The target was methylated-DNA--protein-cysteine methyltransferase from Ignavibacteriota.

Target sequence: MPSKHVTYLKSPIGQIKNTGDETSVNSILFIFNDTEMEEEIINPVLAQCKKELSEYFSGKRKDFEVPISQAGTEFQQRVWNELSKIPYGKTVSYNFIAESLGDKKSVRAVGTSNGKNQLSIIVPCHRVIGSDGSLTGYAGGLWRKKWLLNHEKEFSDGEMQIEMF

Starting minibinder: SEETEEERERREMAGRLKQMLEMFKEFPNVGKDIQEDFEELKRIIKAMDAEGLRKFLKKQYGKDASQTPEDLLEALEELKKML

The two are predicted to dock like this:
């Protein structure tokens, strides 16, 4: 179903545009130019999305319940599904994702698919980093990726962890 | 009325950088590692450093656009007005 609904959320790291159909959120994207903002057409799914994202940014929510769906190739869908398994406050490497797919040679394609994710935060592409700990860029900008990782680490401090990344 | 791929990439690049500057003006108390990114961008703008901007964009977004030095200098001129 094509997206019929649009809402916006102001976050600590910028304006977020959310789109959805009758049953699912279809995109959650940082916008870079507010001169082209569309008229909001909100439904219960986008209202839930906005509430859950607000709770995430306040540190009160670590996992999301809102239904999501995004268009992509079968390989992209597999990558995004593996991303969704990465726990809040944790990171994994692109190699780890490729191995999880059973295809160690797909690391570059994993990186490309990670960068094409349309559901920021809820599908946690920001939690994938280089094997050497490098952040390797982010569609919303590396500074936003740093913010998201720092945010999640701050609110997971009660689970002391020794990480090399 | 129809925008070329290069014109779209140029507009998107400018938008990303302007938004970054606006966000740091509004929220100046970000973490130290993020503040360093902001200070790096400010230094690049003040120096009108086109190649520094190209490297900064690659670091931030993980890919190069095919922007010319002239495109980068135009972006720097606009960004400097925001400082």
């Amino acid at each position: 179903m094509p997206s019929k609904h649009v809402t916006y959320l102001k976050s600590p790291i910028g304006q977020i545009k959310n789109t959805g159909d009758e049953t699912s959120v279809n995109s959650i994207l940082f916008i870079f130019n507010d001169t082209e903002m569309e008229e909001e057409i909100i439904n219960p799914v986008l209202a839930q999305c906005k509430k859950e994202l607000s709770e995430y940014f306040s540190g009160k929510r670590k996992d999301f319940e809102v239904p999501i769906s995004q268009a992509g190739t079968e390989f992209q869908q597999r990558v995004w599904n593996e991303l969704s398994k990465i726990p809040y406050g944790k990171t994994v490497s692109y190699n780890f994702i490729a191995e999880s797919l059973g295809d160690k040679k797909s690391v570059r394609a994993v990186g490309t698919s990670n960068g094409k994710n349309q559901l920021s935060i809820i599908v946690p592409c920001h939690r994938v980093i280089g094997s050497d700990g490098s952040l390797t860029g982010y569609a919303g900008g590396l500074w936003r990726k740093k913010w998201l990782l720092n945010h999640e680490k701050e609110f997971s401090d009660g689970e002391m962890q020794i990480e090399m990344f | 009325s129809e925008e070329t791929e290069e014109e779209r990439e140029r507009r998107e690049m400018a938008g990303r950088l302007k938004q970054m500057l606006e966000m740091f003006k509004e929220f100046p108390n970000v973490g130290k590692d993020i503040q360093e990114d902001f200070e790096e961008l400010k230094r690049i703008i003040k120096a009108m450093d086109a190649e520094g901007l190209r490297k900064f964009l690659k670091k931030q977004y993980g890919k190069d656009a095919s922007q010319t030095p002239e495109d980068l200098l135009e972006a720097l001129e606009e960004l400097k007005k925001m400082l």

Every structure and binding effect described here was predicted by computer, and none was measured at the bench.

We begin with binder edits R16M and I34V. R16, in helix 1, lay against target F32, and I34, in helix 2, against target K146 and W147. So, variant versus starting design: predicted binding was about the same, and the start remained the incumbent, our best design so far. Both replacements kept those partners, suggesting that these nonpolar side chains could do the same jobs.

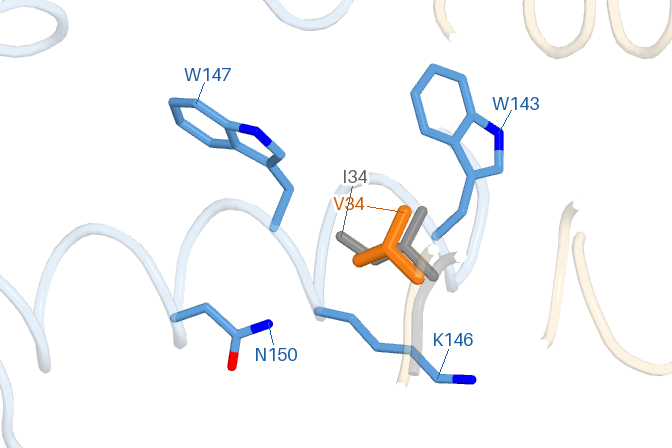
Binder edit I34V with target W143, K146, W147 and N150, showing the old side chain in gray, the new in orange and the target residues in blue. These views use one predicted model apiece and draw its polar contacts as dashes; only those that persist from model to model count as bonds in the text.

Trial 2 paired Q19S with K59E. Q19 touched target F32 and hydrogen-bonded to target R144 and the I31 backbone, while K59 only grazed the target. Following these edits, predicted binding was essentially unaltered. Serine lost the backbone bond but kept the other contacts, which perhaps sufficed.

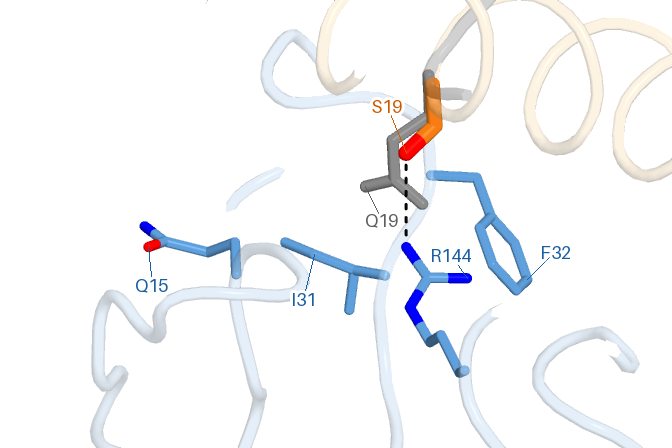
Q19S with target Q15, I31, F32 and R144.

Trial 3 tried R16I and F24W, at helix 1 positions touching target F32 and W143, respectively. The modelled grip was looser than before. Isoleucine still reached F32, but the new tryptophan had no steady contact, possibly being too bulky for phenylalanine's place.

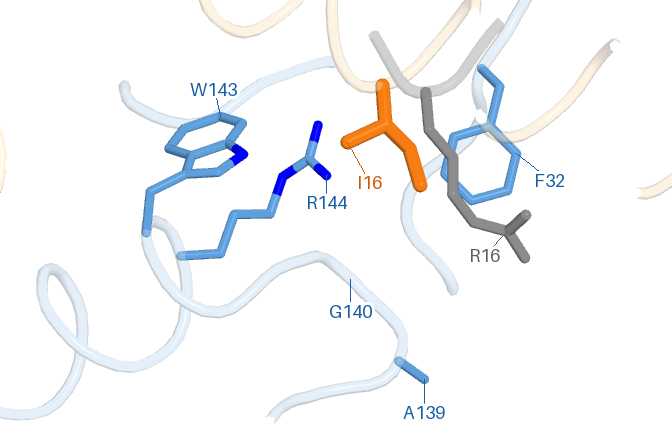
R16I with target F32, W143 and R144.

Trial 4 combined M23I, where methionine rested on target W143, with T68S, in a loop without steady target contact. With both in place, predicted binding was stronger, and this became the incumbent. Binder I23 touched target I13 as well as W143, and binder F27 met target P12. The branched side chain plausibly fitted this hydrophobic patch better, though neither edit was tested alone.

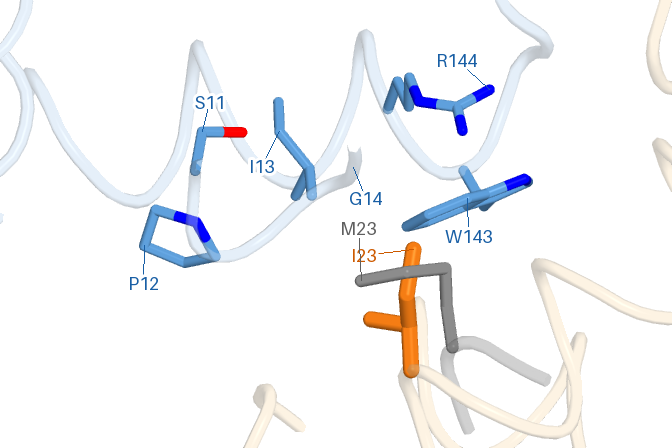
M23I with target P12, I13, G14 and W143.

Next came I23W and Q60Y. I23 sat against target I13 and W143, while Q60, in helix 3, hydrogen-bonded to the target backbone at L142 and W143. The edits yielded a binder expected to grip far less firmly. No reliable bound arrangement emerged, so crowding by either ring was only a guess.

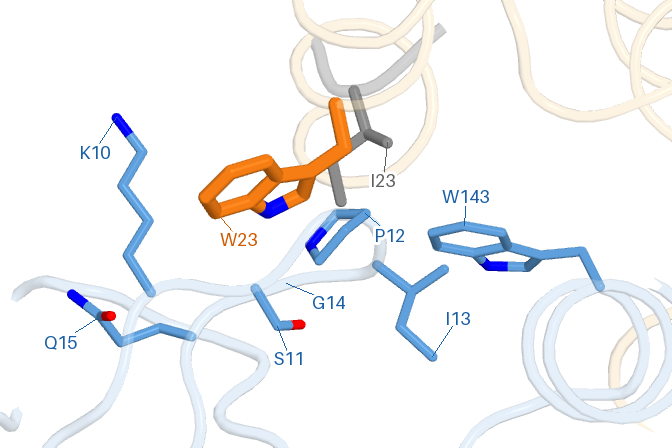
I23W with target P12, I13, G14 and W143.

Trial 6 revisited those contacts with I23G and Q60Y. Variant versus incumbent: predicted binding was far weaker, again without a trustworthy structure. The shared tyrosine was a natural suspect, but glycine could also have removed packing and destabilized helix 1.

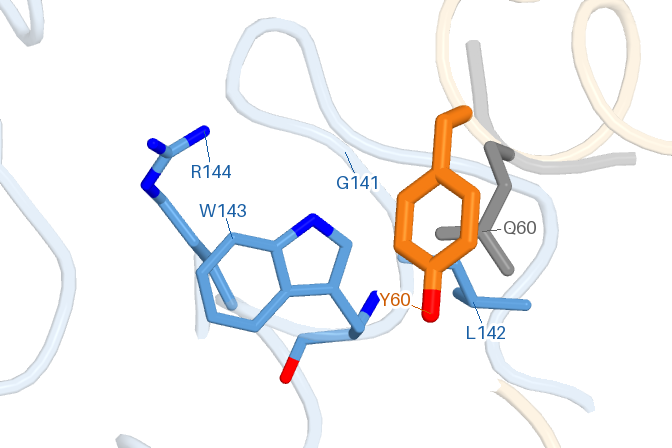
Q60Y, laid onto the earlier design's pose, with target G141, L142, W143 and R144.

Trial 7 brought R16M and F27Y. R16 leaned on target F32, and F27, in a loop, on target P12. Following these edits, predicted binding was enhanced, and both were carried forward. Those contacts persisted, and binder Y61 gained a hydrogen bond to target W143. R16M had earlier belonged to a neutral pair, which hinted at a role for the tyrosine without isolating it.

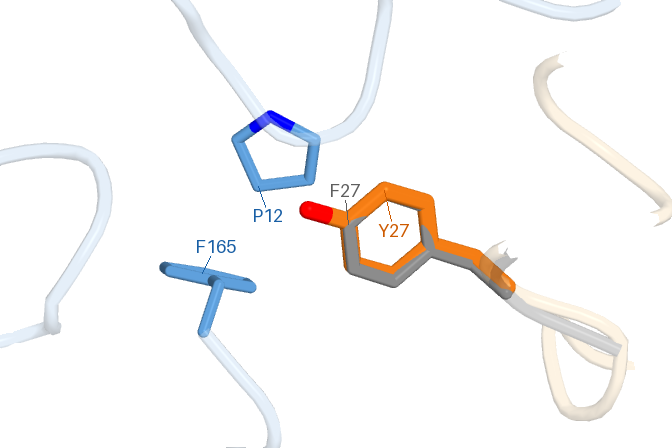
F27Y with target P12 and F165.

Trial 8 made M20V, where methionine contacted target W143, and Y27F, beside target P12. The computed grip was far looser than before. Both residues kept their partners, so the contacts did not explain the drop.

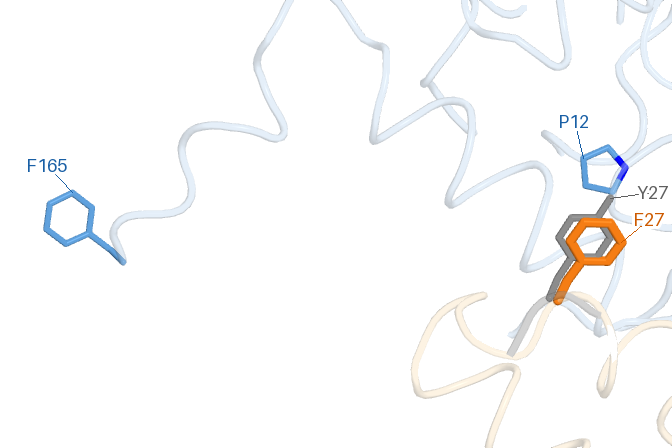
Y27F with target P12 and F165.

Trial 9 introduced E12F and Y61K. E12 only brushed the target, whereas Y61, in helix 3, lay against target F32, G140 and G141 and hydrogen-bonded to W143. With these edits, predicted binding was far weaker. Binder F12 reached target F32, but K61 traded the tyrosine's contacts for a hydrogen bond to the target A139 backbone, and binder F24 lost target W143. A flat ring probably suited the glycine-rich loop better than a flexible, charged chain.

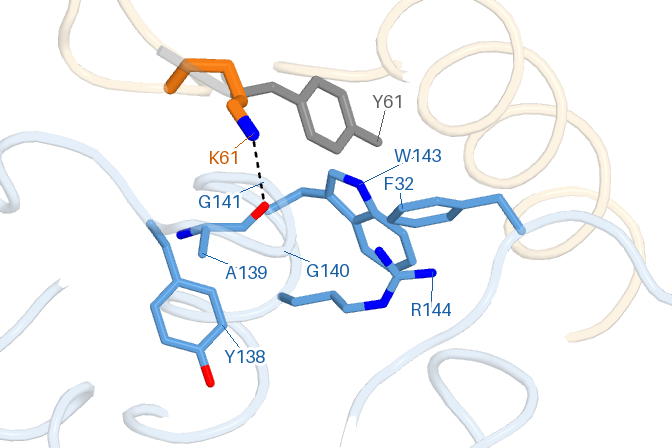
Y61K with target F32, A139, G140, G141 and W143.

Trial 10 changed helix 2 with D33L and I34Y. D33 touched target K146 and hydrogen-bonded to N150, while I34 nestled against target K146 and W147. The resulting binder was predicted to hold far less firmly, and could not be placed reliably. Losing a polar partner, adding bulk, or both might have been responsible.

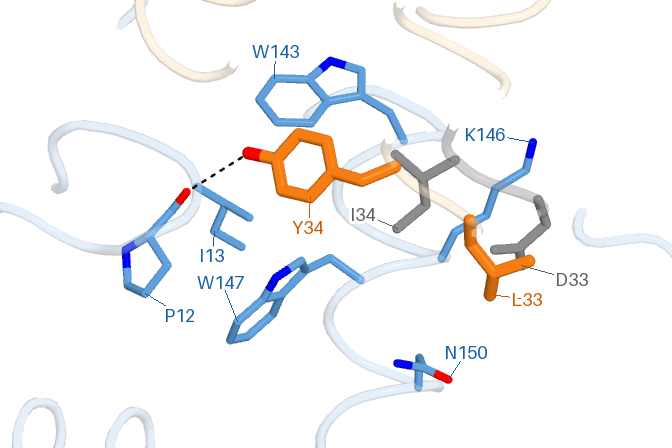
D33L and I34Y with target K146, W147 and N150.

Trial 11 paired F24Y with D37E. F24 touched target W143, and D37 formed a salt bridge with target K146. Against the incumbent, the variant bound more weakly in the prediction. Glutamate preserved the bridge, but tyrosine made no steady contact, and binder D33 lost its bond to target N150. The added hydroxyl or the longer acid may have shifted the fit.

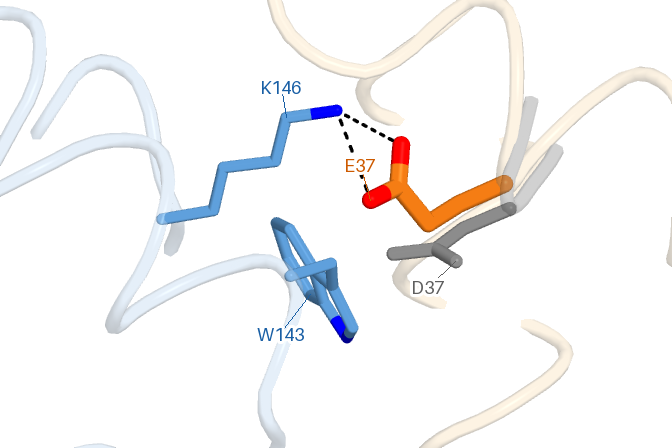
D37E with target W143 and K146.

Then came E12W, where glutamate skimmed target F32 and N33, and Y27W, where tyrosine rested on target P12. Following these edits, modelled binding was greatly reduced. Binder W12 settled against F32, but W27 scarcely reached P12. Aromatic rings often stack well on proline, and the larger ring perhaps could not line up.

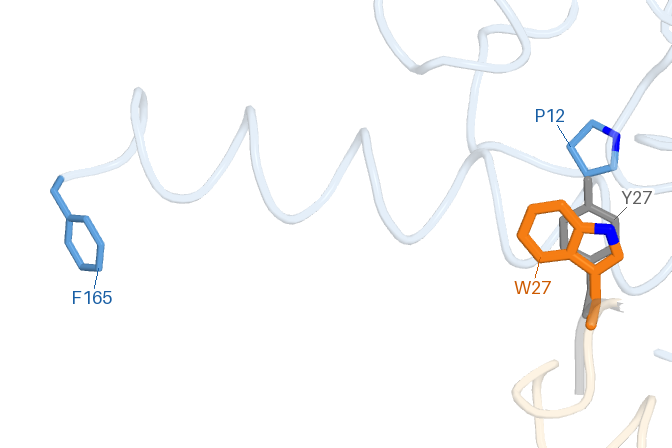
Y27W with target P12 and F165.

Trial 13 tried Y27L, at that proline contact, and I34S, where isoleucine met target K146 and W147. The predicted grip was much looser. Leucine still touched P12, while serine exchanged the packing for a hydrogen bond to the target W143 backbone. Binder E26 also lost its salt bridge to target K10. A small polar group was probably a poor substitute for hydrophobic contact, though Y27L could have contributed.

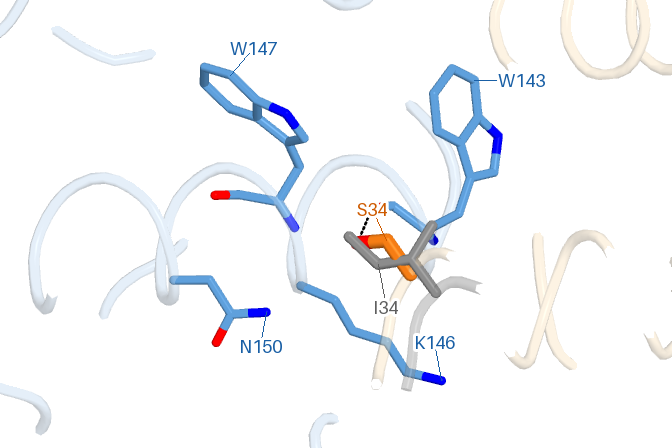
I34S with target W143, K146, W147 and N150.

Trial 14 made Q19H and Q60V. Both glutamines hydrogen-bonded to the target backbone, Q19 at I31 and Q60 at L142 and W143. With the replacements in place, computed binding was far weaker, and no dependable complex emerged. Valine's side chain cannot form hydrogen bonds, and histidine presents them differently, so either might have removed an anchor.

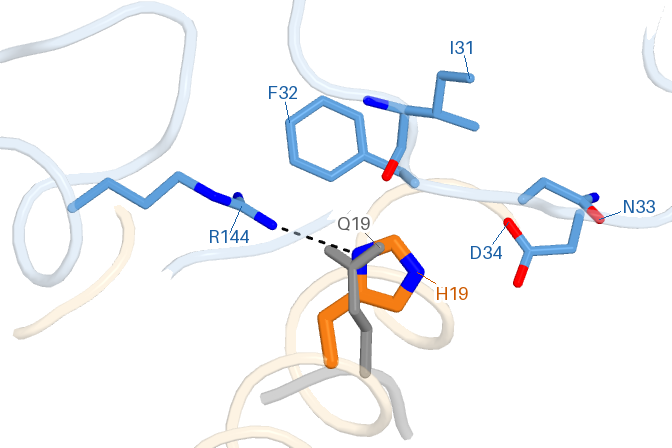
Q19H with target I31, F32 and R144.

Trial 15 combined F24W, at the contact with target W143, and D37Q, at the salt bridge to target K146. This yielded a binder predicted to grip far less firmly. Tryptophan again lacked steady contact, and neutral glutamine only grazed the target. The drop was steeper than in the earlier F24W trial, suggesting that the charge mattered, although the designs differed elsewhere too.

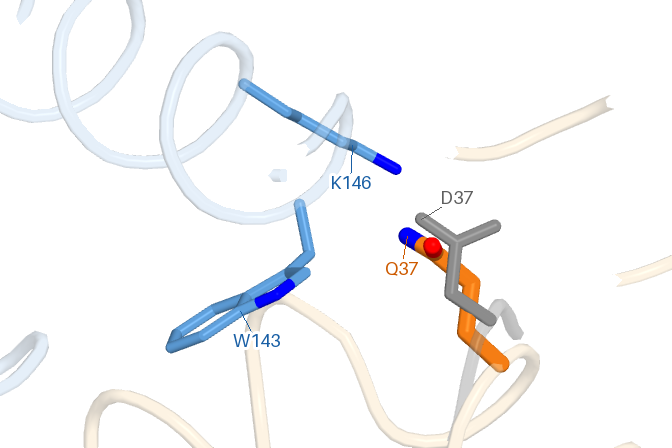
D37Q with target W143 and K146.

Trial 16 joined E12L, at the fringe near target F32 and N33, with Q19N, where glutamine engaged target I31, F32 and R144. So, variant versus incumbent: predicted binding was about equal, and the incumbent stayed. Leucine remained peripheral, while asparagine kept glutamine's contacts, presumably because it offered the same amide group.

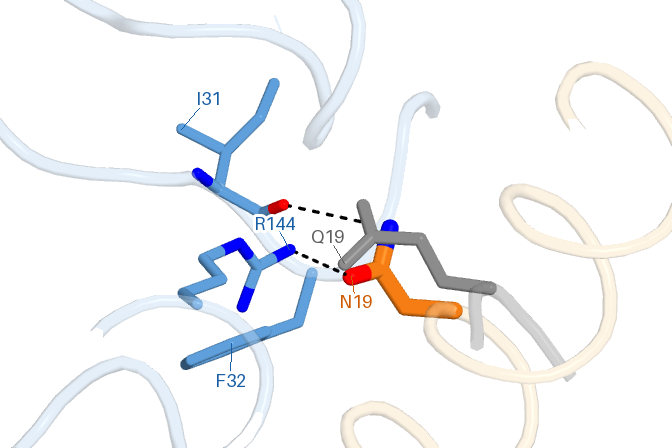
Q19N with target I31, F32 and R144.

Trial 17 made M13I in binder helix 1 and A75I in helix 4, where neither old residue steadily touched the target. Following these edits, predicted binding was enhanced, giving a new incumbent. Neither isoleucine made steady contact, but binder R11 gained a salt bridge to target E36. The benefit was perhaps indirect, through how the helices settled.

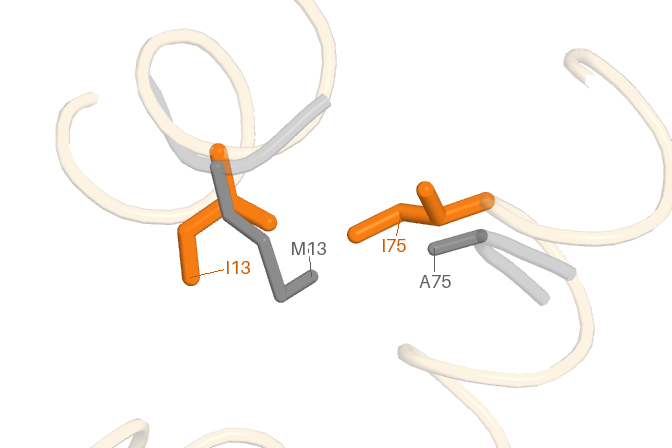
Binder edits M13I and A75I, with no target residue close enough to be drawn.

That design was the overall best, carrying M13I, R16M, M23I, F27Y, T68S and A75I. It was predicted to bind far better than the start, with a confidently modelled interface.

Final sequence: SEETEEERERREIAGMLKQMLEIFKEYPNVGKDIQEDFEELKRIIKAMDAEGLRKFLKKQYGKDASQSPEDLLEILEELKKML

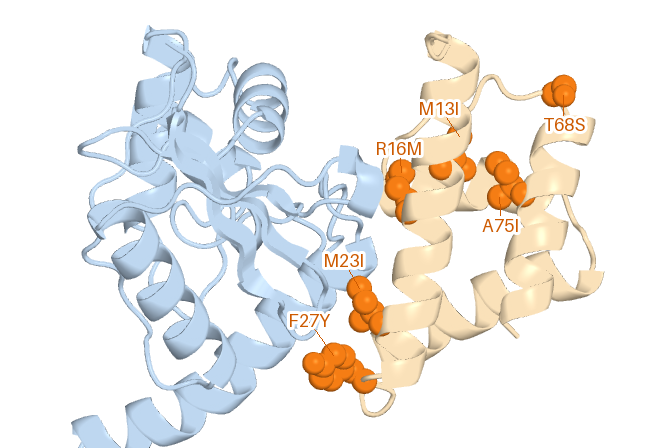
The whole final complex, with the target pale blue, the binder pale orange and the side chains changed from the start as orange spheres.

So what did this target want? The predictions favored closely fitted hydrophobic side chains: binder M20, I23 and I34 across the surface formed by target I13, W143 and W147, and M16 against target F32. They favored tyrosine at binder position 27, on target P12, and at 61, over target G140 and G141.

Around that packing, they favored an amide at binder 19, although serine was tolerated, and glutamine at 60 to bond with the target backbone. Binder D33 and D37 suited target N150 and K146, while binder R11 and E26 paired with target E36 and K10.

The changes to avoid, bearing in mind that edits always came in pairs, were enlarging binder F24, shortening M20, putting glycine or tryptophan at 23, putting serine or tyrosine at 34, and replacing Y27, Q60, Y61 or either interface aspartate. Above all, the predictions favored side chains that fitted over side chains that were simply bigger.